Engineer: What surface does this antibody Fv cover on its target, an ABM domain-containing protein?

Target: MLLIIGTIRLPPDRLDEARPVMERMVRASRAEDGCLEYSYAQDVLDPGLIRITEVWRARPALDAHFRSPHLADWRASWPGLGIGERNLVLYEAGEAMPT

Starting design: VH: EVQLVESGGGLVQPGGSLRLSCAASGFTLSHFDMNWVRQAPGKGLEWVGEITAKRYDYTTHYAESVKGRFTISRDDSKNSLYLQMNSLKTEDTAVYYCARLPSDDLVMVGPNGNKSPWGQGTTVTVSS VL: DIVMTQTPLSLSVTPGQPASISCKSSQSLDEPEYVAAINWVLQKPGQSPQRLIKEGYLRDSGVPDRFSGSGSGTDFTLKISRVEAEDVGVYYCMQFLKDTTFGQGTKLEIK

Predicted complex (target, then binder):
Amino acid sequence: MLLIIGTIRLPPDRLDEARPVMERMVRASRAEDGCLEYSYAQDVLDPGLIRITEVWRARPALDAHFRSPHLADWRASWPGLGIGERNLVLYEAGEAMPT
Amino acid sequence: EVQLVESGGGLVQPGGSLRLSCAASGFTLSHFDMNWVRQAPGKGLEWVGEITAKRYDYTTHYAESVKGRFTISRDDSKNSLYLQMNSLKTEDTAVYYCARLPSDDLVMVGPNGNKSPWGQGTTVTVSS
Amino acid sequence: DIVMTQTPLSLSVTPGQPASISCKSSQSLDEPEYVAAINWVLQKPGQSPQRLIKEGYLRDSGVPDRFSGSGSGTDFTLKISRVEAEDVGVYYCMQFLKDTTFGQGTKLEIK
């Protein structure tokens, strides 16, 4: 499995404007073949910080995601929404284990 | 700290050969496309070529001005990048930089994946 | 090859005044994988080049907010709202859509 963990930053006063755009991106990504998890969450201590969690079955699914029209639409919205520094890290993960 | 350090520059006659090295530290080289860029004295930046990341099967691409004479290679086990320069011409005189230019900035691979480091450069002088 | 054309090639600015550098590409740099396949690079005197603006708009870490990038398609602009002495150097646009091509560079000087 592949995990993507990280953050994006946007001005807190732009969150209401960004929310429907983020919702469309999340819904479309969750519908992709090989997407096991796709989530955006506001940090409770930092209203300008959106935490991102993605889980992909394998590299071909993630590669297809990078070419998707909904990702291109989402990226095109970034300058107008004031989306700033991205900090996303990819991890190769083994099988899930119960805790 | 992410760093790139070039070495192997020097004085060489036209028609000669030289091999440049670039030592990378602070990141896993196999995850990134790597590039050579040169700058002739008093001139602008000129891209020389690239070698792609392991996921893209280490393919190489070259500027037309060096194609057939220069070869880029990498040894990911040594975290090192190389430029073999053959049939050198006086117009190849430049400072040569290795650089991690953007290719996968949308999803970072490991720590420091969002950086775009350049080395300090190594000077190649091709002169009779 | 994608040709990158910068204007002006030289710029002399009084401290505190704005500066603007234009970069035009021979084809669109819009791309599904990036906001735009263009970066801005600064080479200060005696130093190696370093990225200033990525994807046409986003400042790298540590870059002051007086620097801004804008544009889409074939037309891109780097602006400095108030030039300071530390901003001197040569500014390059570079495309990374197909291989890599640099603009000619714009030398910024203080008058």
């Amino acid at each position: 499995m592949l995990l993507i963990i990280g953050t994006i930053r946007l001005p807190p006063d732009r969150l209401d404007e960004a929310r429907p755009v983020m919702e469309r991106m999340v819904r479309a990504s969750r519908a992709e073949d090989g997407c096991l998890e796709y989530s955006y969450a506001q940090d409770v201590l930092d209203p300008g910080l959106i935490r991102i969690t993605e889980v992909w079955r394998a590299r071909p699914a993630l590669d297809a995601h990078f070419r998707s029209p909904h990702l291109a639409d989402w990226r095109a919205s970034w300058p107008g929404l004031g989306i700033g520094e991205r900090n996303l890290v990819l991890y190769e993960a083994g099988e899930a284990m119960p805790t | 700290e992410v760093q790139l350090v070039e070495s192997g520059g020097g004085l060489v006659q036209p028609g000669g050969s030289l091999r440049l090295s670039c030592a990378a530290s602070g990141f896993t080289l196999s995850h990134f496309d790597m590039n050579w860029v040169r700058q002739a004295p008093g001139k602008g930046l000129e891209w020389v070529g690239e070698i792609t990341a392991k996921r893209y099967d280490y393919t190489t691409h070259y500027a037309e001005s060096v194609k057939g004479r220069f070869t880029i290679s990498r040894d990911d086990s040594k975290n090192s990048l190389y430029l073999q320069m053959n049939s050198l011409k006086t117009e190849d005189t430049a400072v040569y930089y290795c650089a991690r230019l953007p290719s996968d900035d949308l999803v970072m691979v490991g720590p420091n994946g969002n950086k775009s480091p350049w080395g300090q450069g190594t000077t190649v002088t091709v002169s009779s | 090859d994608i040709v990158m054309t910068q204007t002006p090639l030289s710029l002399s600015v009084t401290p505190g005044q704005p500066a603007s550098i234009s970069c035009k590409s021979s084809q669109s740099l819009d791309e599904p994988e990036y906001v735009a396949a263009i970066n801005w690079v600064l080479q200060k005197p005696g130093q190696s080049p370093q990225r200033l603006i990525k994807e046409g708009y986003l400042r790298d870490s540590g870059v002051p907010d007086r620097f801004s990038g804008s544009g889409s398609g074939t037309d891109f602009t780097l602006k400095i709202s108030r030039v300071e002495a530390e901003d001197v150097g040569v500014y390059y646009c570079m495309q990374f859509l197909k291989d890599t091509t640099f603009g000619q560079g714009t030398k910024l000087e203080i008058k």

Analyst: It covers a patch of helices and neighbouring strands, where hydrophobic and charged side chains mix. All structures and binding outcomes here are computed predictions, not measurements. Numbering runs sequentially along each chain, with no antibody scheme, and binder residues are marked heavy or light.

Engineer: Light Glu55 in CDR-L2 forms a salt bridge with target Arg86. Does light E55Y do anything to binding?

Analyst: Yes, it is predicted to weaken it. The tyrosine cannot be placed reliably, so its contacts are unknown, but losing the negative charge beside that arginine is a plausible cause.

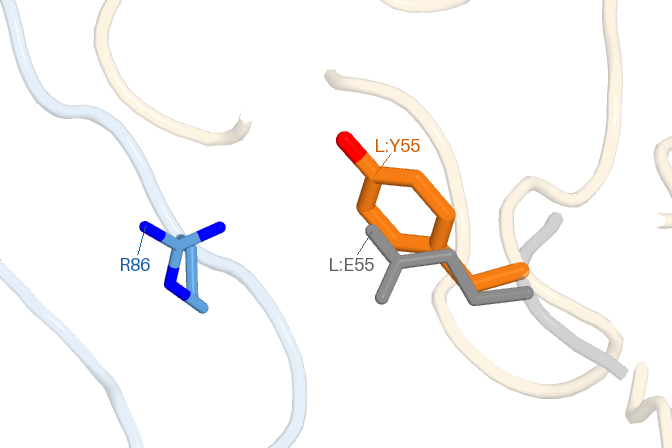
Light E55Y beside target Arg86, with the old side chain gray, the new one orange and the target residue blue. Only one of the repeated predictions is pictured each time, with dashes for its possible hydrogen bonds; only those that persist from model to model count as bonds in the text.

Engineer: Heavy Leu106 in CDR-H3 just grazes target Leu88. How would a binder carrying heavy L106Q fare?

Analyst: Likely on par with the start. Glutamine finds no lasting contact, and heavy Asn114 loses its hydrogen bond to the target Arg86 backbone. Neither that bond nor the leucine seems to contribute much in this design.

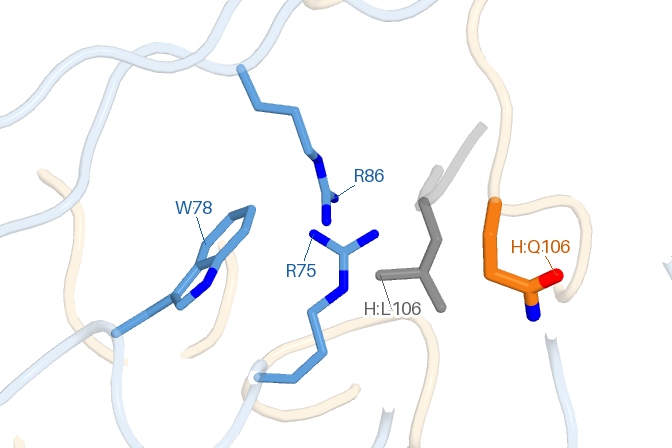
Heavy L106Q with target Arg75, Trp78 and Arg86.

Engineer: Light Tyr57 in CDR-L2 rests on target Pro79 and hydrogen-bonds to the target Ile83 backbone. Would light Y57F beat the start?

Analyst: Probably not; they are predicted to be even. Phenylalanine keeps the proline contact without the hydrogen bond. Target Arg86 loses its links to light Glu55 and heavy Asn114 but gains a backbone bond from light Lys54, and contacts appear at target Trp78 and Leu90. The hydroxyl looks dispensable, perhaps because these shifts compensate.

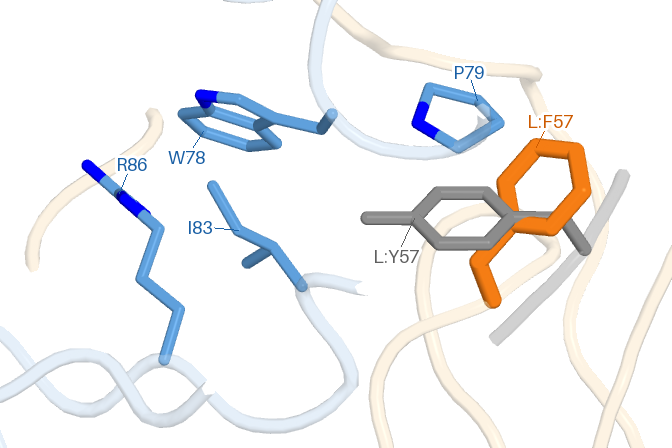
Light Y57F with target Trp78, Pro79, Ile83 and Arg86.

Engineer: At that same tyrosine, is light Y57W likely to make the binder stickier?

Analyst: No, it is expected to be less sticky, and the model settles on no trustworthy arrangement. Since phenylalanine is tolerated, tryptophan's larger ring system may not fit. The start remains the current lead.

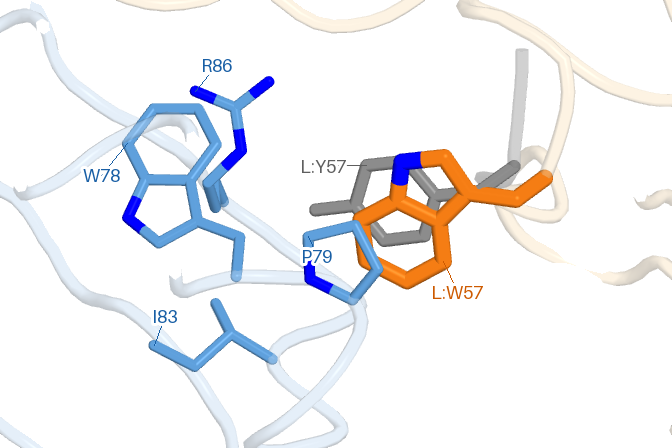
Light Y57W with target Trp78, Pro79, Ile83 and Arg86.

Engineer: Light Asp30 in CDR-L1 has no consistent contact with the target. Tighter or looser after light D30R?

Analyst: Much tighter, by prediction, and this becomes the current lead. The arginine forms a salt bridge with helical target Asp73, while light Pro32 gains contact with target Arg67 and Leu71. A long, positive side chain probably anchors the loop where a negative one was unwelcome.

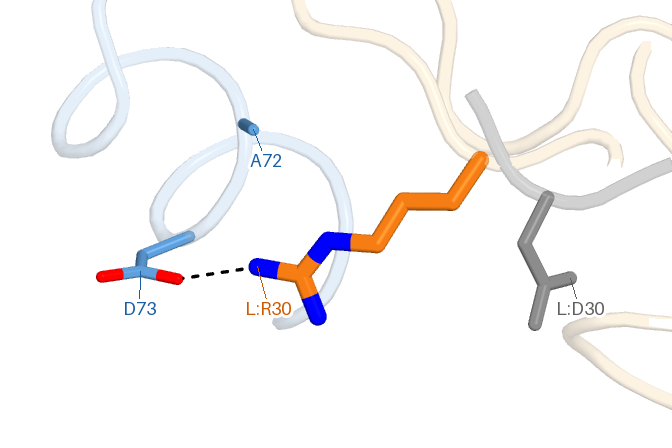
Light D30R with target Ala72 and Asp73.

Engineer: In that lead, heavy Asp105 in CDR-H3 has no regular target partner. Does heavy D105Y affect binding at all?

Analyst: Not really, it is modelled as neutral. The ring lies against target Phe66, Arg75, Arg86 and Leu88, and the light chain adds contacts, but heavy Val107 and Met108 lose interactions with target Leu90. The gains and losses may cancel.

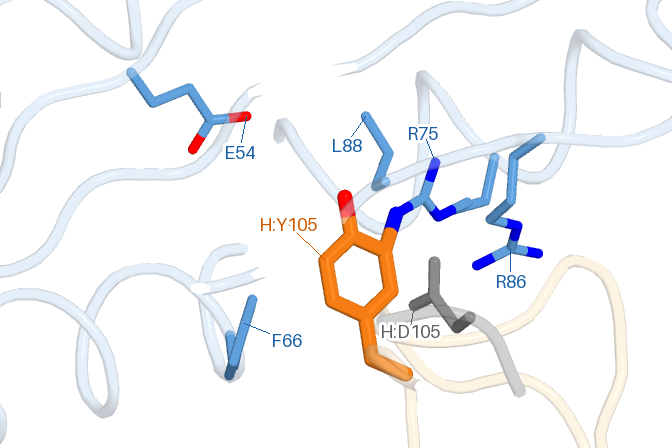
Heavy D105Y with target Phe66, Arg75, Arg86 and Leu88.

Engineer: Heavy Tyr56 in CDR-H2 also lacks a persistent target contact. How would heavy Y56D fare against the current lead?

Analyst: Far worse, the prediction says. Aspartate finds no partner either, and heavy Val107 loses its backbone hydrogen bond to target Leu90. The contacts hardly explain so large a drop; the aromatic ring may support the loop's shape.

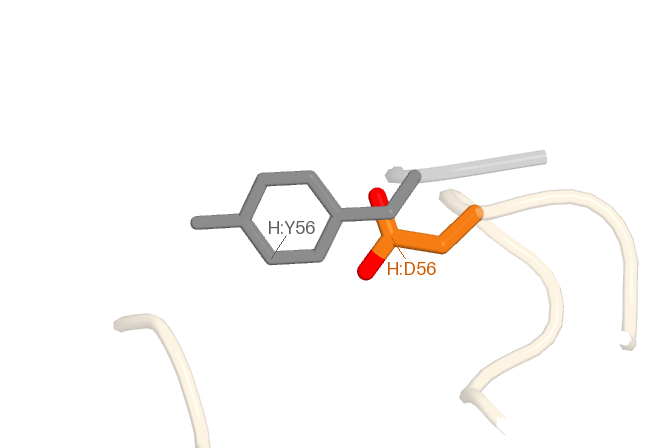
Heavy Y56D, with no target residue near enough to draw.

Engineer: Light Val35 in CDR-L1 nestles against target Arg75, Trp78 and Pro79. If built, would light V35Y beat the current lead?

Analyst: Probably not; it is expected to fall far short. Its placement is too uncertain to read contacts from. Valine likely fills a tight space against the helix that cannot take tyrosine.

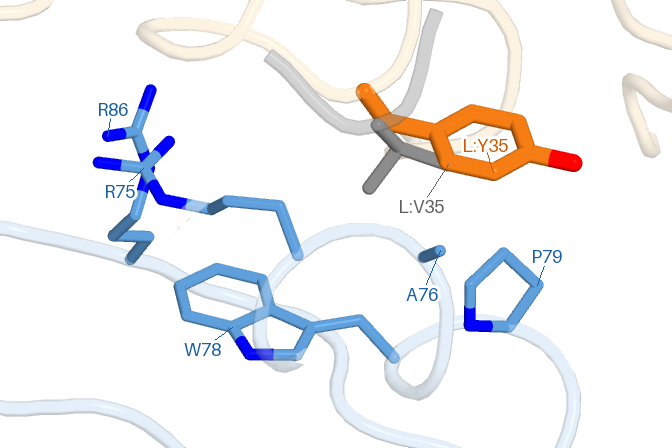
Light V35Y with target Arg75, Trp78 and Pro79.

Engineer: Heavy Arg55 in CDR-H2 sits near target Arg59, another positive charge. Is heavy R55N likely to be stickier?

Analyst: No, it is predicted to be far less sticky. Asparagine only brushes target Arg59. Removing the repulsion is evidently not enough, and a short polar side chain may leave useful space empty.

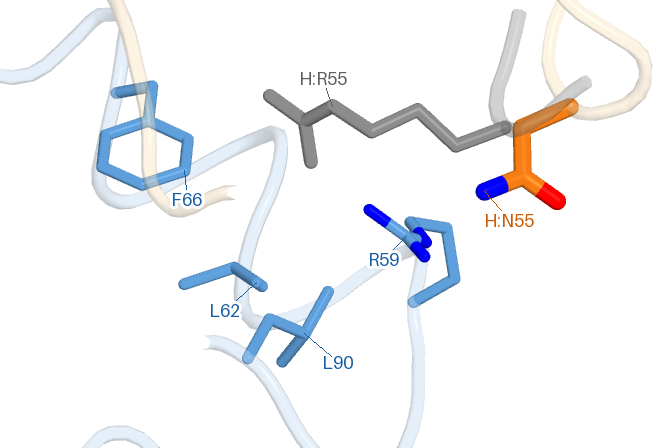
Heavy R55N with target Arg59, Leu62, Phe66 and Leu90.

Engineer: Light Glu33 in CDR-L1 touches target Phe66 and has backbone hydrogen bonds with target Arg75 and Arg86. Tighter or looser after light E33L?

Analyst: Tighter in the model, so light D30R + E33L is now the current lead. Leucine keeps those contacts. At target Leu90, the backbone bond passes from heavy Val107 to heavy Leu106, and heavy Met108 loses its packing. A hydrophobic side chain probably suits the phenylalanine ring better than a carboxylate, which is costly to remove from water.

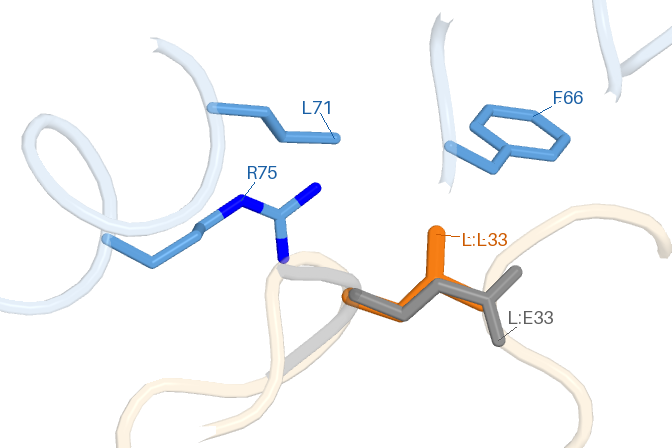
Light E33L with target Phe66, Leu71 and Arg75.

Engineer: Heavy Asp105 now makes salt bridges with target Arg75 and Arg86, and leans on the latter. Does heavy D105I change binding?

Analyst: Not really, the computed effect is neutral. Isoleucine stays against target Arg86 without the salt bridges. Together with the tyrosine result, this suggests the charge adds little net benefit.

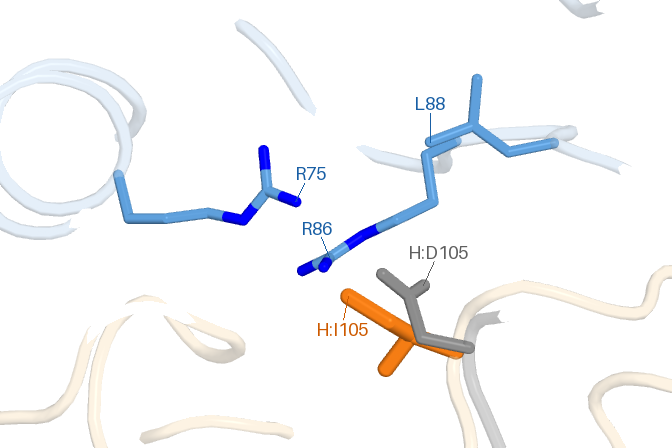
Heavy D105I with target Arg75, Arg86 and Leu88.

Engineer: Heavy Tyr56 now skims target Arg59. Were the binder to carry heavy Y56W, how would it fare?

Analyst: Likely level with the current lead. Tryptophan presses against that arginine, but hydrogen bonds are lost from heavy Leu106 to target Leu90 and from light Leu33 to target Arg75. Either aromatic seems to supply something aspartate cannot.

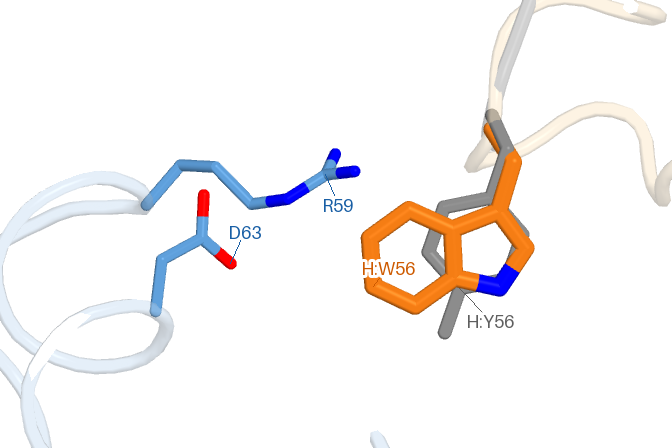
Heavy Y56W with target Arg59 and Asp63.

Engineer: Light Pro32 in CDR-L1 sits among target Phe66, Arg67, Leu71 and Ala72. Would a light P32Y design beat the current lead?

Analyst: Probably not; predicted binding is much weaker. Tyrosine keeps target Phe66 and Arg67 but loses target Leu71 and Ala72, and heavy Leu106 loses its backbone bond to target Leu90. Proline's compact, rigid ring likely both fits this spot and shapes the loop.

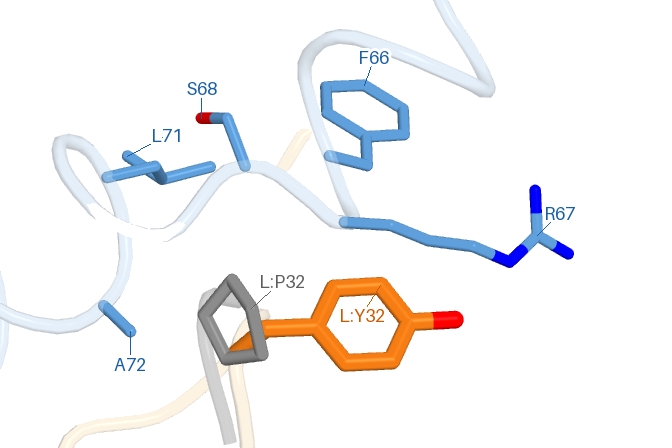
Light P32Y with target Phe66, Arg67, Leu71 and Ala72.

Engineer: Light Arg30 lies along target Ala72 and pairs with target Asp73. Is light R30E likely to make the binder stickier?

Analyst: No, it is modelled as far less sticky. Glutamate holds on to neither residue. Heavy Val107 gains packing, but light Pro32, light Leu33 and heavy Leu106 all lose interactions. Both acidic residues do poorly here, consistent with repulsion from target Asp73.

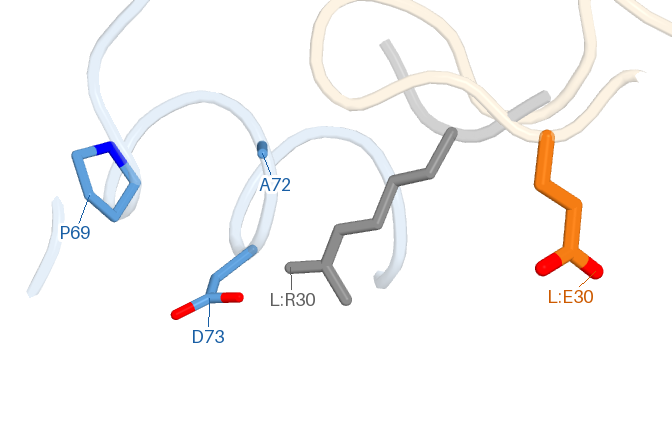
Light R30E with target Pro69, Ala72 and Asp73.

Engineer: Heavy Arg55 still faces the like charge of target Arg59. Tighter or looser after heavy R55F?

Analyst: Tighter, according to the prediction, and the mutation joins the current lead. Phenylalanine lies against target Arg59 and Leu90 and makes a backbone hydrogen bond with the former, though heavy Leu106 loses its bond to the latter. Asparagine also removes the charge, so the gain probably depends on having a large nonpolar surface here.

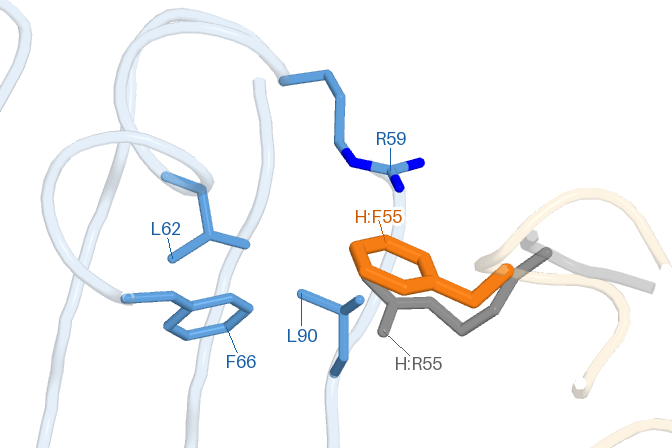
Heavy R55F with target Arg59, Leu62, Phe66 and Leu90.

Engineer: Light Leu58 in CDR-L2 covers Gly84 and Glu85 on a target strand. Does light L58M do anything to binding?

Analyst: Yes, it is expected to weaken it greatly. Methionine reaches only the glycine, and light Leu33 loses its hydrogen bond to target Arg86, although light Tyr57 gains packing against target Ile83. Branched leucine may fit the strand better than flexible methionine, but the contacts only partly explain the size of the loss.

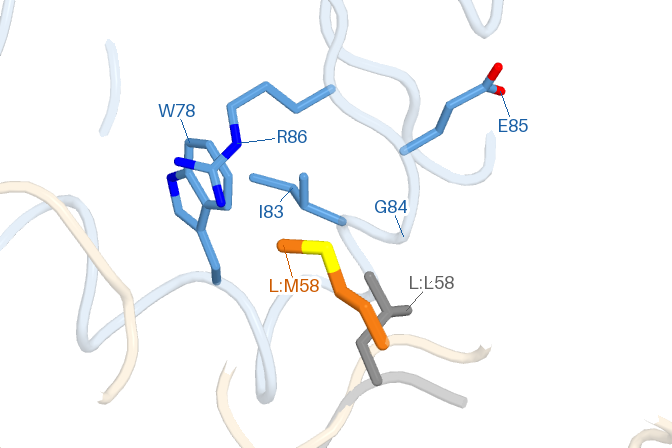
Light L58M with target Trp78, Ile83, Gly84, Glu85 and Arg86.

Engineer: Which design comes out best overall?

Analyst: The one carrying light D30R + light E33L + heavy R55F. It is predicted to bind far better than the start, with a confidently modelled interface.

Its sequence: VH: EVQLVESGGGLVQPGGSLRLSCAASGFTLSHFDMNWVRQAPGKGLEWVGEITAKFYDYTTHYAESVKGRFTISRDDSKNSLYLQMNSLKTEDTAVYYCARLPSDDLVMVGPNGNKSPWGQGTTVTVSS VL: DIVMTQTPLSLSVTPGQPASISCKSSQSLREPLYVAAINWVLQKPGQSPQRLIKEGYLRDSGVPDRFSGSGSGTDFTLKISRVEAEDVGVYYCMQFLKDTTFGQGTKLEIK

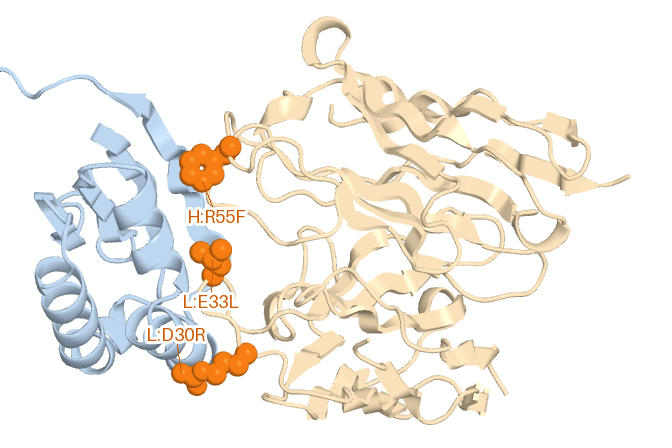
The whole final complex, with the target pale blue, the binder pale orange and the side chains that differ from the start as orange spheres.

Engineer: So what does this target want from a binder?

Analyst: The predictions favor a CDR-L1 fitted closely to the helical surface: positive light Arg30 opposite target Asp73, hydrophobic light Leu33 on target Phe66, and compact light Pro32 and Val35. In CDR-L2 they favor acidic light Glu55 near target Arg86, tyrosine or phenylalanine at light 57 on target Pro79, and branched light Leu58 over the strand.

On the heavy chain, they favor Phe55 against target Arg59 and Leu90, with an aromatic neighbour at heavy 56. CDR-H3 lies along the target strands, but heavy 105 and 106 tolerate the mutations tried, and extra contacts at heavy 105 bring no predicted gain.

They argue against acidic residues at light 30 or heavy 56, a short polar residue at heavy 55, tyrosine at light 32, 35 or 55, tryptophan at light 57 and methionine at light 58.